# Mutating a minibinder against a Bacillales hydrolase

The target is a hydrolase from Bacillales.

Target sequence: MKNDCNKCDKPNKHHEKDSNSCKGCICDQLRRLQVQTEVDVFLSGGNVLEDVVFINLDQNNCCAFFNDPTTEPGSTLIIDCQFIQAIRIEAD

Starting binder sequence: SNLDRKIRELASESISIVEELAEEEEYRRRLTPEGKERMIEILRKAKEGKVNYDEDVPELFSIAAKVLNRELLELLNELQDVLYEAQQ

Predicted structure:
């Protein structure tokens, strides 16, 4: 009765896209990052967001929220964590 | 349900903190009357089971990111997880 080919899917065990999980090392690092950690965010095209504050990662849609404190009050930045090239965690 | 109760408790606690922050000098520039009203409106929708996760949660965090209060952000992060689970 059942789908006897369940084991035939071993080469396709990468079902993370079906779980709506965000793939990539940056997404994994943001998932573990403490709220309000100061970071630099490197984006494609040479864009660097310096000294932004990490707020939240929504792992269900990969939206990472940051506060950019260059204005008063700071701007809200929303970035797909899969588009981030690198992060630098600032050492104090 | 337990999820509904958790949502009401987290949202109520978040509302209390938002109201508290609105009275503090440190947050006057980061939490506008408009932002306060919008956050409370979304949190009340969550208590009533009427939140639209894809539209309301991003708006809630867009405002919360400007407020930049750790206690509130931790509550809202927990609320986000429970709201997502409740909508499955």
């Amino acid at each position: 009765m059942k789908n006897d080919c369940n084991k035939c899917d071993k080469p396709n065990k990468h079902h993370e896209k079906d779980s709506n999980s965000c793939k990539g090392c940056i997404c994994d690092q943001l998932r573990r990052l403490q709220v309000q950690t100061e970071v630099d965010v490197f984006l494609s095209g040479g864009n660097v967001l310096e000294d932004v504050v990490f707020i939240n990662l929504d792992q269900n849609n990969c939206c990472a929220f940051f506060n950019d404190p260059t204005t008063e009050p700071g701007s809200t930045l929303i970035i797909d964590c899969q588009f981030i090239q690198a992060i630098r965690i600032e050492a104090d | 349900s337990n999820l509904d109760r958790k949502i009401r408790e987290l949202a109520s606690e978040s509302i209390s903190i938002v109201e508290e922050l609105a009275e503090e000098e440190e947050y006057r520039r980061r939490l506008t009357p408009e932002g306060k009203e919008r956050m409370i409106e979304i949190l009340r929708k969550a208590k009533e089971g009427k939140v639209n996760y894809d539209e309301d949660v991003p708006e809630l965090f867009s405002i919360a990111a400007k407020v930049l209060n750790r206690e509130l952000l931790e509550l809202l992060n927990e609320l986000q997880d429970v709201l997502y689970e409740a909508q499955q």

All structures and outcomes here are computed, not measured, and real binding may differ.

1. Does mutating the binder's Pro58 to Met and Leu73 to Ile strengthen its hold on the target? Yes, predicted binding improves, and this variant becomes the current lead. In helix 4, Pro58 only grazes target Phe65, whereas Met58 rests against both Phe65 and Cys63. In helix 5, Ile73 keeps leucine's contacts with target Val35 and Ile55. The added nonpolar contact at 58 is a plausible cause, but this step does not separate the two mutations.

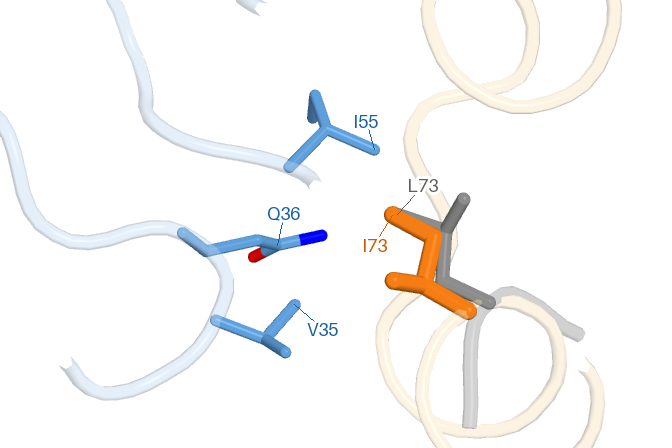
Leu73 to Ile, with the old side chain in gray, the new one in orange, and target Val35, Gln36 and Ile55 in blue. Dashes in these pictures mark polar contacts in a single prediction; the text follows the consensus of the predictions, so the two can differ.

2. How does Phe61 to Met rate as a change to binding? Very harmful, the prediction suggests, so the lead stays. Phe61, in helix 4, lies against target Asn56 and Phe65, and with methionine the binder has no reliable placement. A flexible chain may be a poor substitute for a broad, rigid ring here.

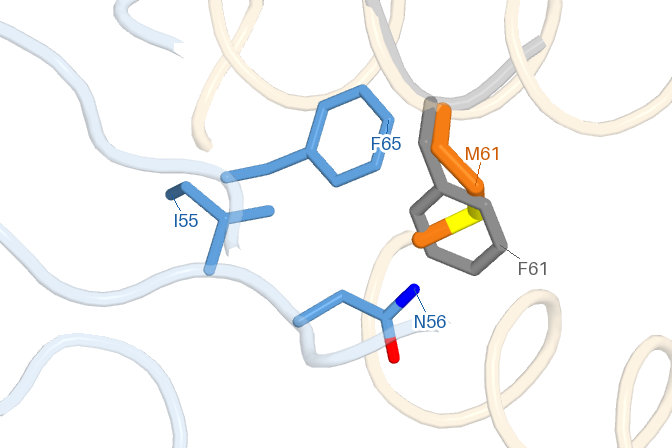
Phe61 to Met, overlaid on the earlier design's pose, with target Ile55, Asn56 and Phe65.

3. Which binds more strongly, the Lys66 to Tyr variant or the current lead? The lead, by a wide predicted margin. Lys66, in helix 4, only brushes target Asn67, Gly74 and Thr76, yet tyrosine leaves the binder's position uncertain. Such light contacts do not explain so large a loss.

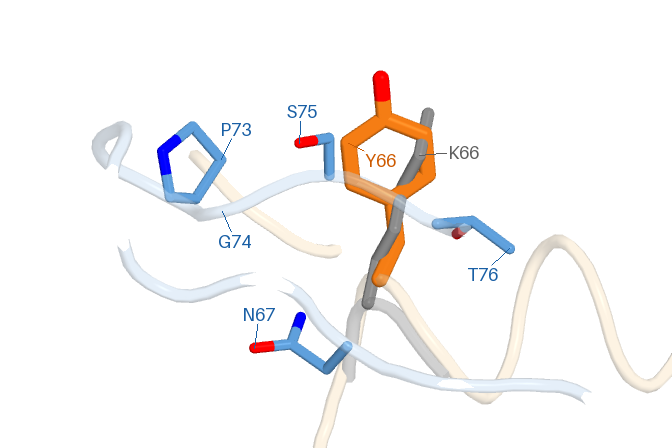
Lys66 to Tyr, with target Asn67, Gly74 and Thr76.

4. Is Phe61 to Arg with Glu74 to Arg an upgrade or a downgrade from the current lead? A steep predicted downgrade. In the lead, Phe61 meets target Asn56 and Phe65, while Glu74 in helix 5 skims target Val35. The variant yields no dependable complex. Losing the ring again would fit step 2, though the charge reversal at 74 may contribute.

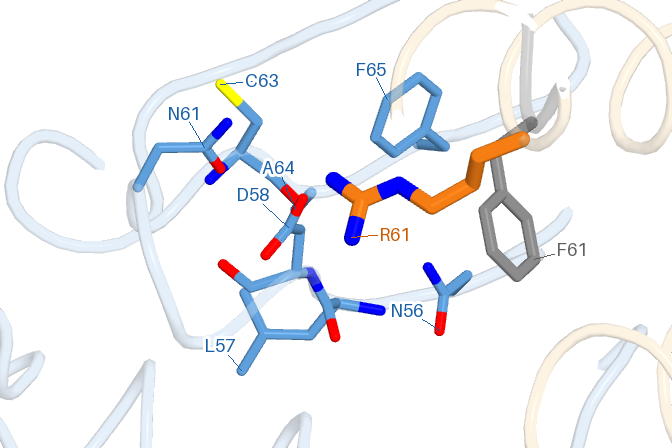
Phe61 to Arg, overlaid on the earlier design's pose, with target Asn56, Asp58 and Phe65.

5. How does a variant with Met58 to Phe and Gln80 to Arg bind compared with the current lead? It is expected to bind far more weakly. Met58 fits against target Cys63 and Phe65, and Gln80 in helix 5 hydrogen-bonds to target Asn56 and touches Asp58. The variant cannot be placed with confidence. Either larger side chain might fit poorly.

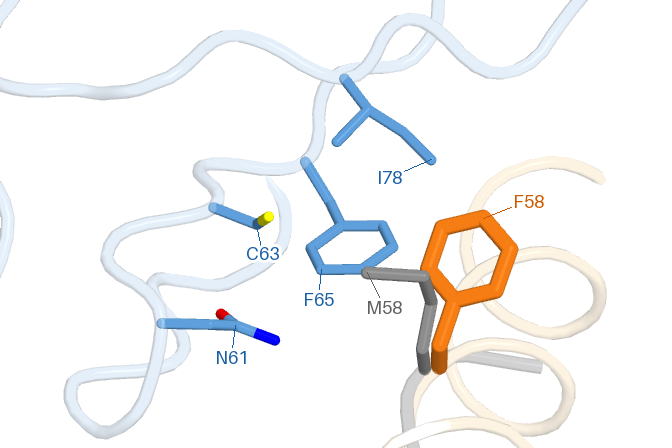
Met58 to Phe, overlaid on the earlier design's pose, with target Cys63, Phe65 and Ile78.

6. Does Asn77 to Arg leave binding better or worse than in the current lead? Far better, as modelled, and the variant becomes the lead. Asn77, in helix 5, simply rests on target Asn56. Arg77 lies against target Val35 and Asn56, and hydrogen-bonds to Asn56 and the backbone of Ile55. Arginine's length and hydrogen-bond donors probably let it serve both the nonpolar and polar parts of this patch.

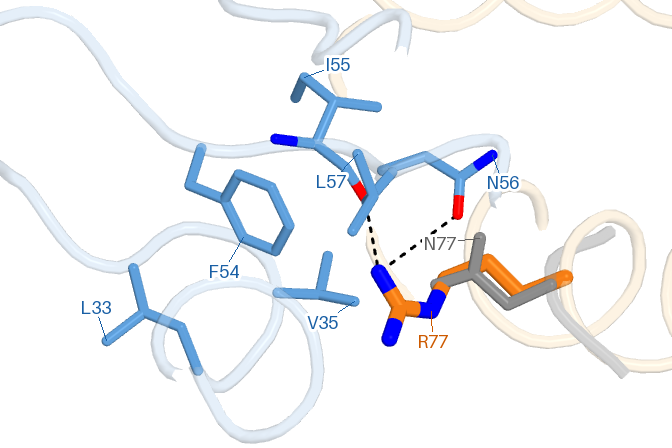
Asn77 to Arg, with target Val35, Ile55 and Asn56.

7. Do Arg29 to Lys and Leu68 to Val strengthen the binder's hold? No, predicted binding stays roughly where it is, and neither is kept. In helix 2, Arg29 grazes target Glu72 and Pro73, and lysine grazes only Pro73. In the loop between helices 4 and 5, Val68 preserves leucine's contacts with target Gln36 and Asn67. Binder Lys66 gains contact with target Thr76, and binder Arg70's backbone bonds to target Gln36, without evident benefit.

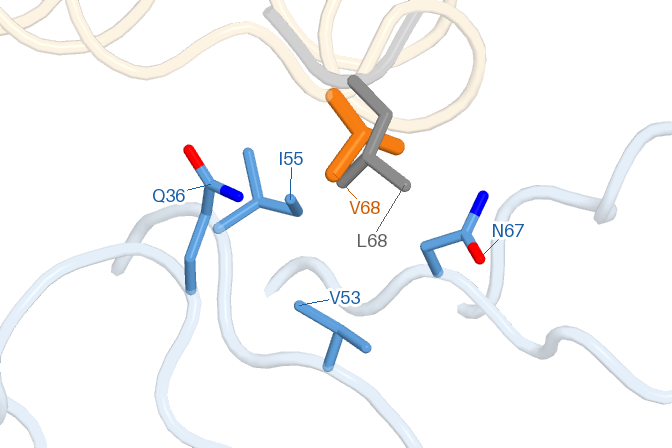
Leu68 to Val, with target Gln36, Val53 and Asn67.

8. How do Glu13 to Arg and Leu68 to Asn rate together? Beneficial, according to the prediction, and both enter the lead. Position 13, in helix 1, has no lasting target contact either way. Asn68 still touches target Asn67 and now hydrogen-bonds to target Gln36 through both backbone and side chain. Elsewhere, binder Arg29 settles on target Pro73, binder Tyr53 bonds to target Asp58, and binder Lys66's backbone bonds to target Thr76. Pairing two amides is the likelier source of the gain, although Arg13 could act indirectly.

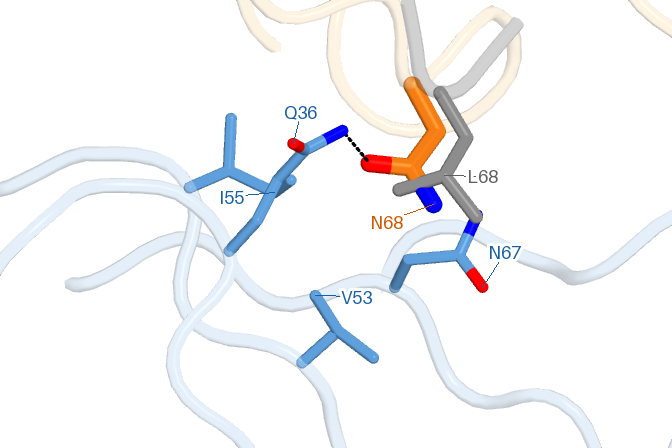
Leu68 to Asn, with target Gln36, Val53 and Asn67.

9. Which binds more strongly, the current lead or a variant with Val57 to Asn and Ile73 to Trp? The lead is predicted to be much stronger. Val57, in helix 4, hardly reaches target Asp58, while Ile73 sits against target Val35 and Ile55. No trustworthy arrangement emerges for the variant. Tryptophan may be too bulky for that patch, but Asn57 cannot be cleared.

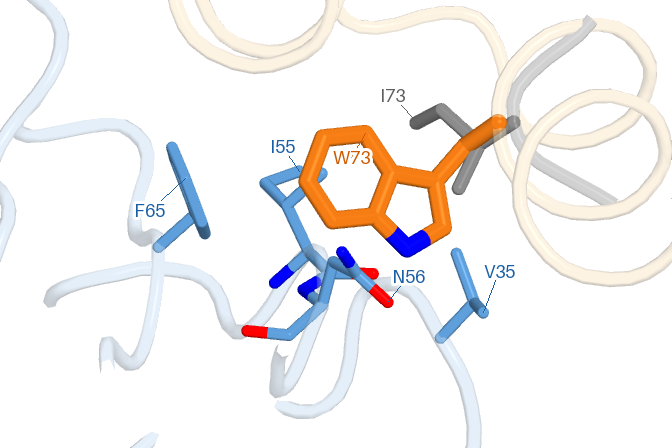
Ile73 to Trp, overlaid on the earlier design's pose, with target Val35 and Ile55.

10. Is Asp54 to Glu with Asn68 to Ser an upgrade or a downgrade? A large downgrade in predicted binding. Asp54, in helix 4, hydrogen-bonds to target Asn60, whereas glutamate finds no steady partner. Ser68 keeps the bonds to target Gln36 but loses touch with Asn67. Binder Arg29's contact with target Pro73 and binder Tyr53's bond to target Asp58 also go. Serine may be too short for this site, though either mutation could be responsible.

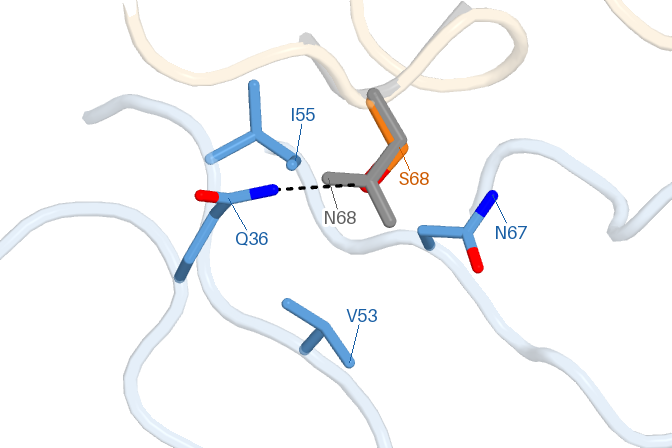
Asn68 to Ser, with target Gln36 and Asn67.

11. How does the Val57 to His variant bind compared with the current lead? About equally in the model, so the lead stays. Both side chains only brush target Asp58. Binder Met58 gains contact with target Ile78, while binder Tyr53 and Asp54 lose their bonds to target Asp58 and Asn60. Those bonds may matter little, or the new contact may offset them.

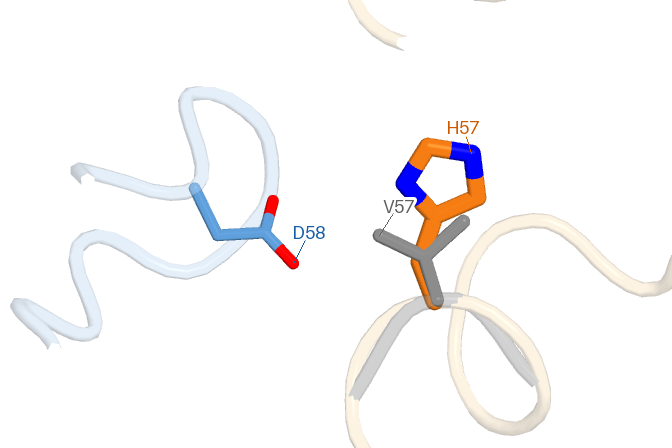
Val57 to His, with target Asp58.

12. Does Ile17 to Leu leave binding better or worse? Neither, as predicted binding is about equal, and Ile17 stays. This helix 1 position makes no steady target contact with either residue, so a similar side chain plausibly changes little. Binder Arg29 slips off target Pro73 at no apparent cost.

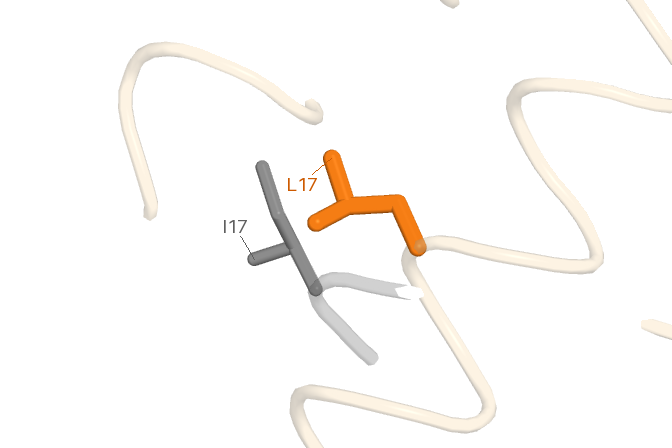
Ile17 to Leu, with no target residue near enough to be drawn.

13. Do Arg70 to His and Arg77 to Thr strengthen the binder's hold? No, predicted binding gets much weaker. Arg70, in helix 5, hydrogen-bonds to target Gln36 and the backbone of Val35, whereas histidine merely leans on them. Thr77 keeps a bond to target Asn56 but gives up Val35 and the Ile55 backbone. The bonds from binder Asp54 to target Asn60 and binder Lys66 to target Thr76 also vanish. The shorter side chains probably cannot match arginine's reach, though their shares of the loss are unknown.

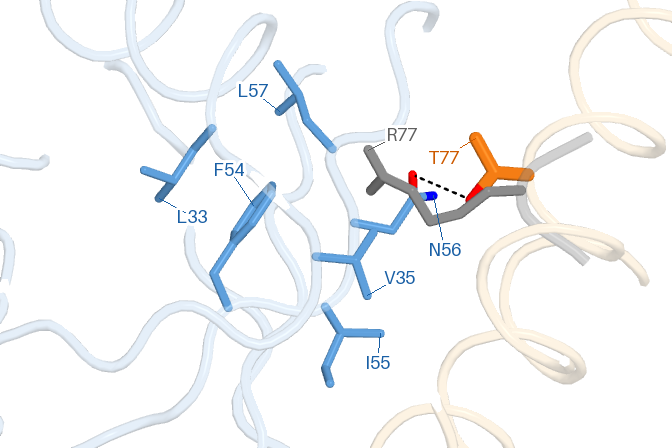
Arg77 to Thr, with target Val35, Ile55 and Asn56.

14. How do Tyr53 to Glu and Ile73 to Val rate? Most likely neutral, by the prediction, and neither is kept. Tyr53, in helix 4, bonds to target Asp58 and lies against Asp58 and Asn60, all of which glutamate abandons. Val73 still meets target Val35 and Ile55. Binder Met58 gains target Ile78 and binder Gln80 bonds to target Asp58, while binder Asp54 and Arg77 lose their bonds to target Asn60 and the Ile55 backbone. Gains and losses may cancel.

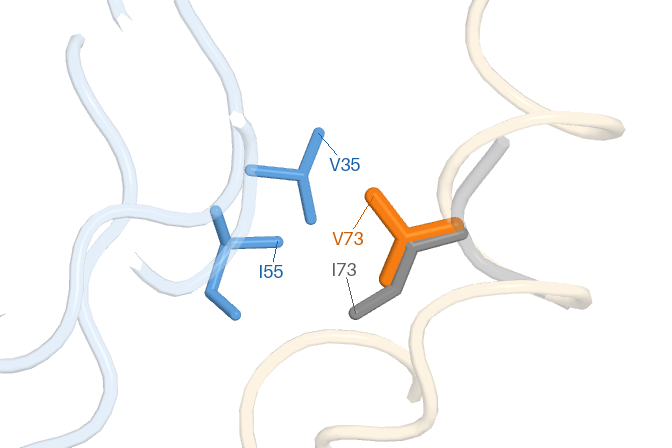
Ile73 to Val, with target Val35 and Ile55.

15. Which binds more strongly, the Gln80 to Tyr variant or the current lead? The lead is computed to be stronger. Tyrosine trades glutamine's bond to target Asn56 for bonds to Asp58 and the backbone of Asn60, and rests on Asp58. Binder Met58 gains target Ile78, but binder Tyr53 loses its bond to target Asp58 and its contact with Asn60, and binder Arg77 loses the target's Ile55 backbone. The new ring may compete with its neighbours for space.

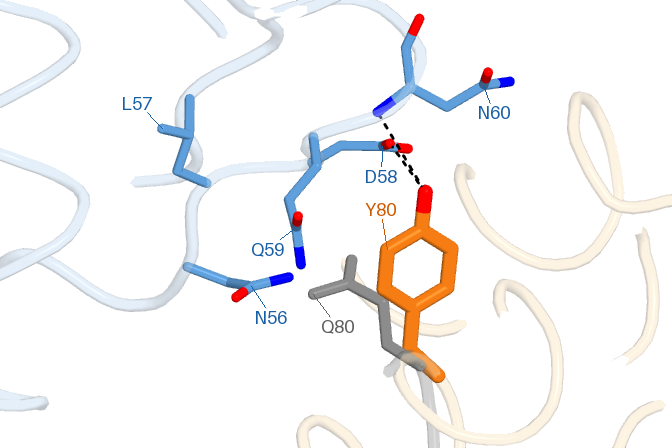
Gln80 to Tyr, with target Asn56, Asp58 and Asn60.

16. Is Lys66 to Tyr an upgrade or a downgrade now that the lead has changed? A large predicted downgrade. This time the binder can be placed: Tyr66 keeps the backbone bond to target Thr76 and adds contacts with Pro73, Gly74 and Ser75, while binder Arg29 loses target Pro73. Step 12 tolerates that same loss, so the contacts do not explain the result.

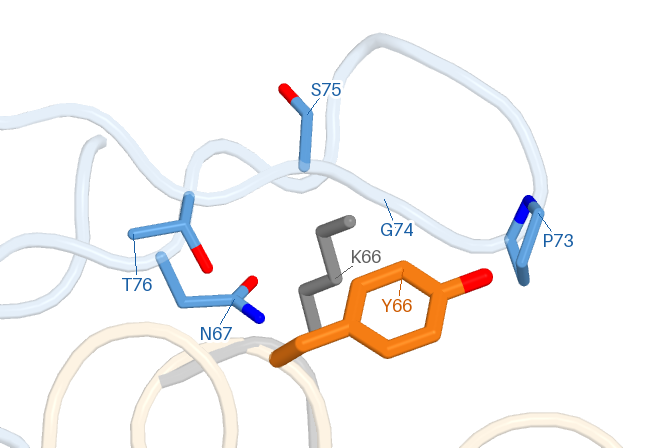
Lys66 to Tyr, with target Pro73, Gly74, Ser75 and Thr76.

17. How does a variant with Gln80 to Ser and Tyr84 to Ser bind compared with the current lead? It is expected to bind about as well, and the lead stays. Ser80 loses the bond to target Asn56. Further along helix 5, Ser84 replaces tyrosine's packing against target Asn60 with a hydrogen bond. Binder Tyr53 switches its bond from target Asp58 to Asn60, which binder Asp54 releases. This polar region seems able to exchange partners.

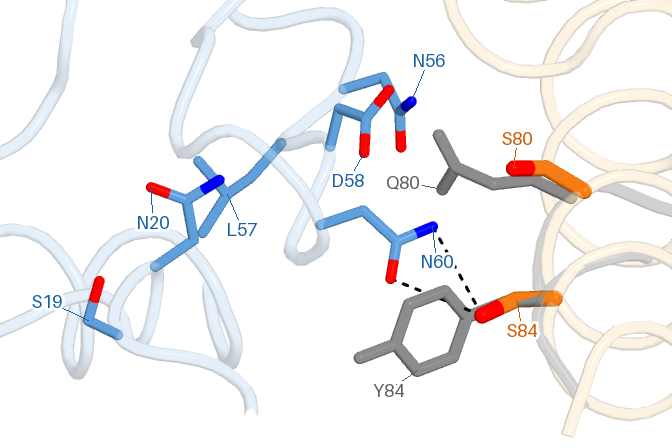
Gln80 to Ser and Tyr84 to Ser, with target Asn56, Asp58 and Asn60.

18. Do Val57 to Gly and Arg77 to Met leave binding better or worse? Worse, as modelled. Gly57 loses a faint contact with target Asp58. Met77 still lies on target Val35 and Asn56 but lacks arginine's hydrogen bonds. Binder Tyr53 and Asp54 change as in step 17, and binder Met58 and Gln80 gain the contacts seen in step 14. Packing alone may be insufficient at 77, although glycine could also loosen helix 4.

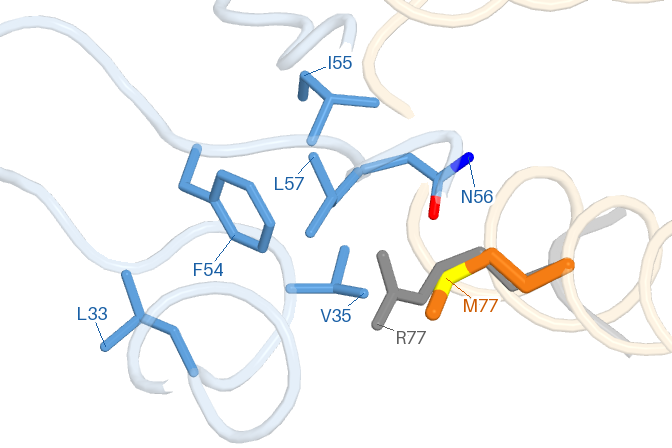
Arg77 to Met, with target Val35, Ile55 and Asn56.

19. Do Asn68 to Ser and Arg70 to Trp strengthen the binder's hold? No, predicted binding falls sharply. Ser68 again keeps its bonds to target Gln36 and loses Asn67. Trp70 rests on target Val35 and Gln36 without arginine's hydrogen bonds, and binder Arg77 loses its bond to the target's Ile55 backbone. Steps 10 and 13 cast suspicion on both positions, but neither is isolated.

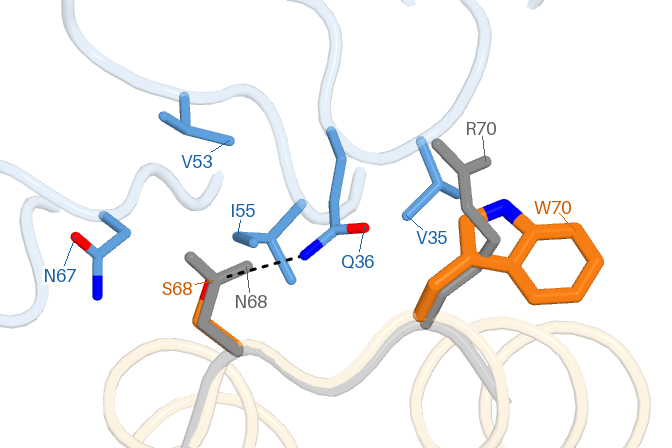
Asn68 to Ser and Arg70 to Trp, with target Val35, Gln36 and Asn67.

The best design overall is the lead from step 8, which is predicted to bind far better than the start and has a confidently modelled interface. It carries Glu13 to Arg, Pro58 to Met, Leu68 to Asn, Leu73 to Ile and Asn77 to Arg.

Final binder sequence: SNLDRKIRELASRSISIVEELAEEEEYRRRLTPEGKERMIEILRKAKEGKVNYDEDVMELFSIAAKVNNRELIELLRELQDVLYEAQQ

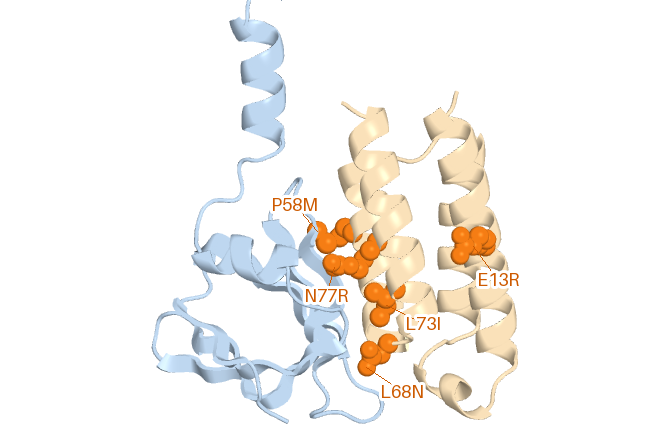
The final complex, with the target in pale blue, the binder in pale orange and the side chains that differ from the start as orange spheres.

The predictions favor a binder that uses helices 4 and 5 and their connecting loop to cover target Val35, Ile55 and Phe65 and hydrogen-bond around them. On the binder, that means an aromatic Phe61, a flexible nonpolar Met58 and a modest aliphatic residue, Ile or Val, at 73. Ala65, never varied, also sits against target Ile55 and Thr76. The clearest single gain is Arg77, which combines packing with bonds to target Asn56 and the Ile55 backbone. Binder Asn68 and Arg70 are favored beside target Gln36, though that evidence comes from paired mutations.

The predictions argue against methionine at binder position 61 and tyrosine at 66 or 80, even where tyrosine adds contacts. With less certainty, they also disfavor large rings at 58 or 73, serine at 68, and replacing either Arg70 or Arg77. Positions 17, 29, 53, 57, 80 and 84 each accept at least one substitution with little change in predicted binding.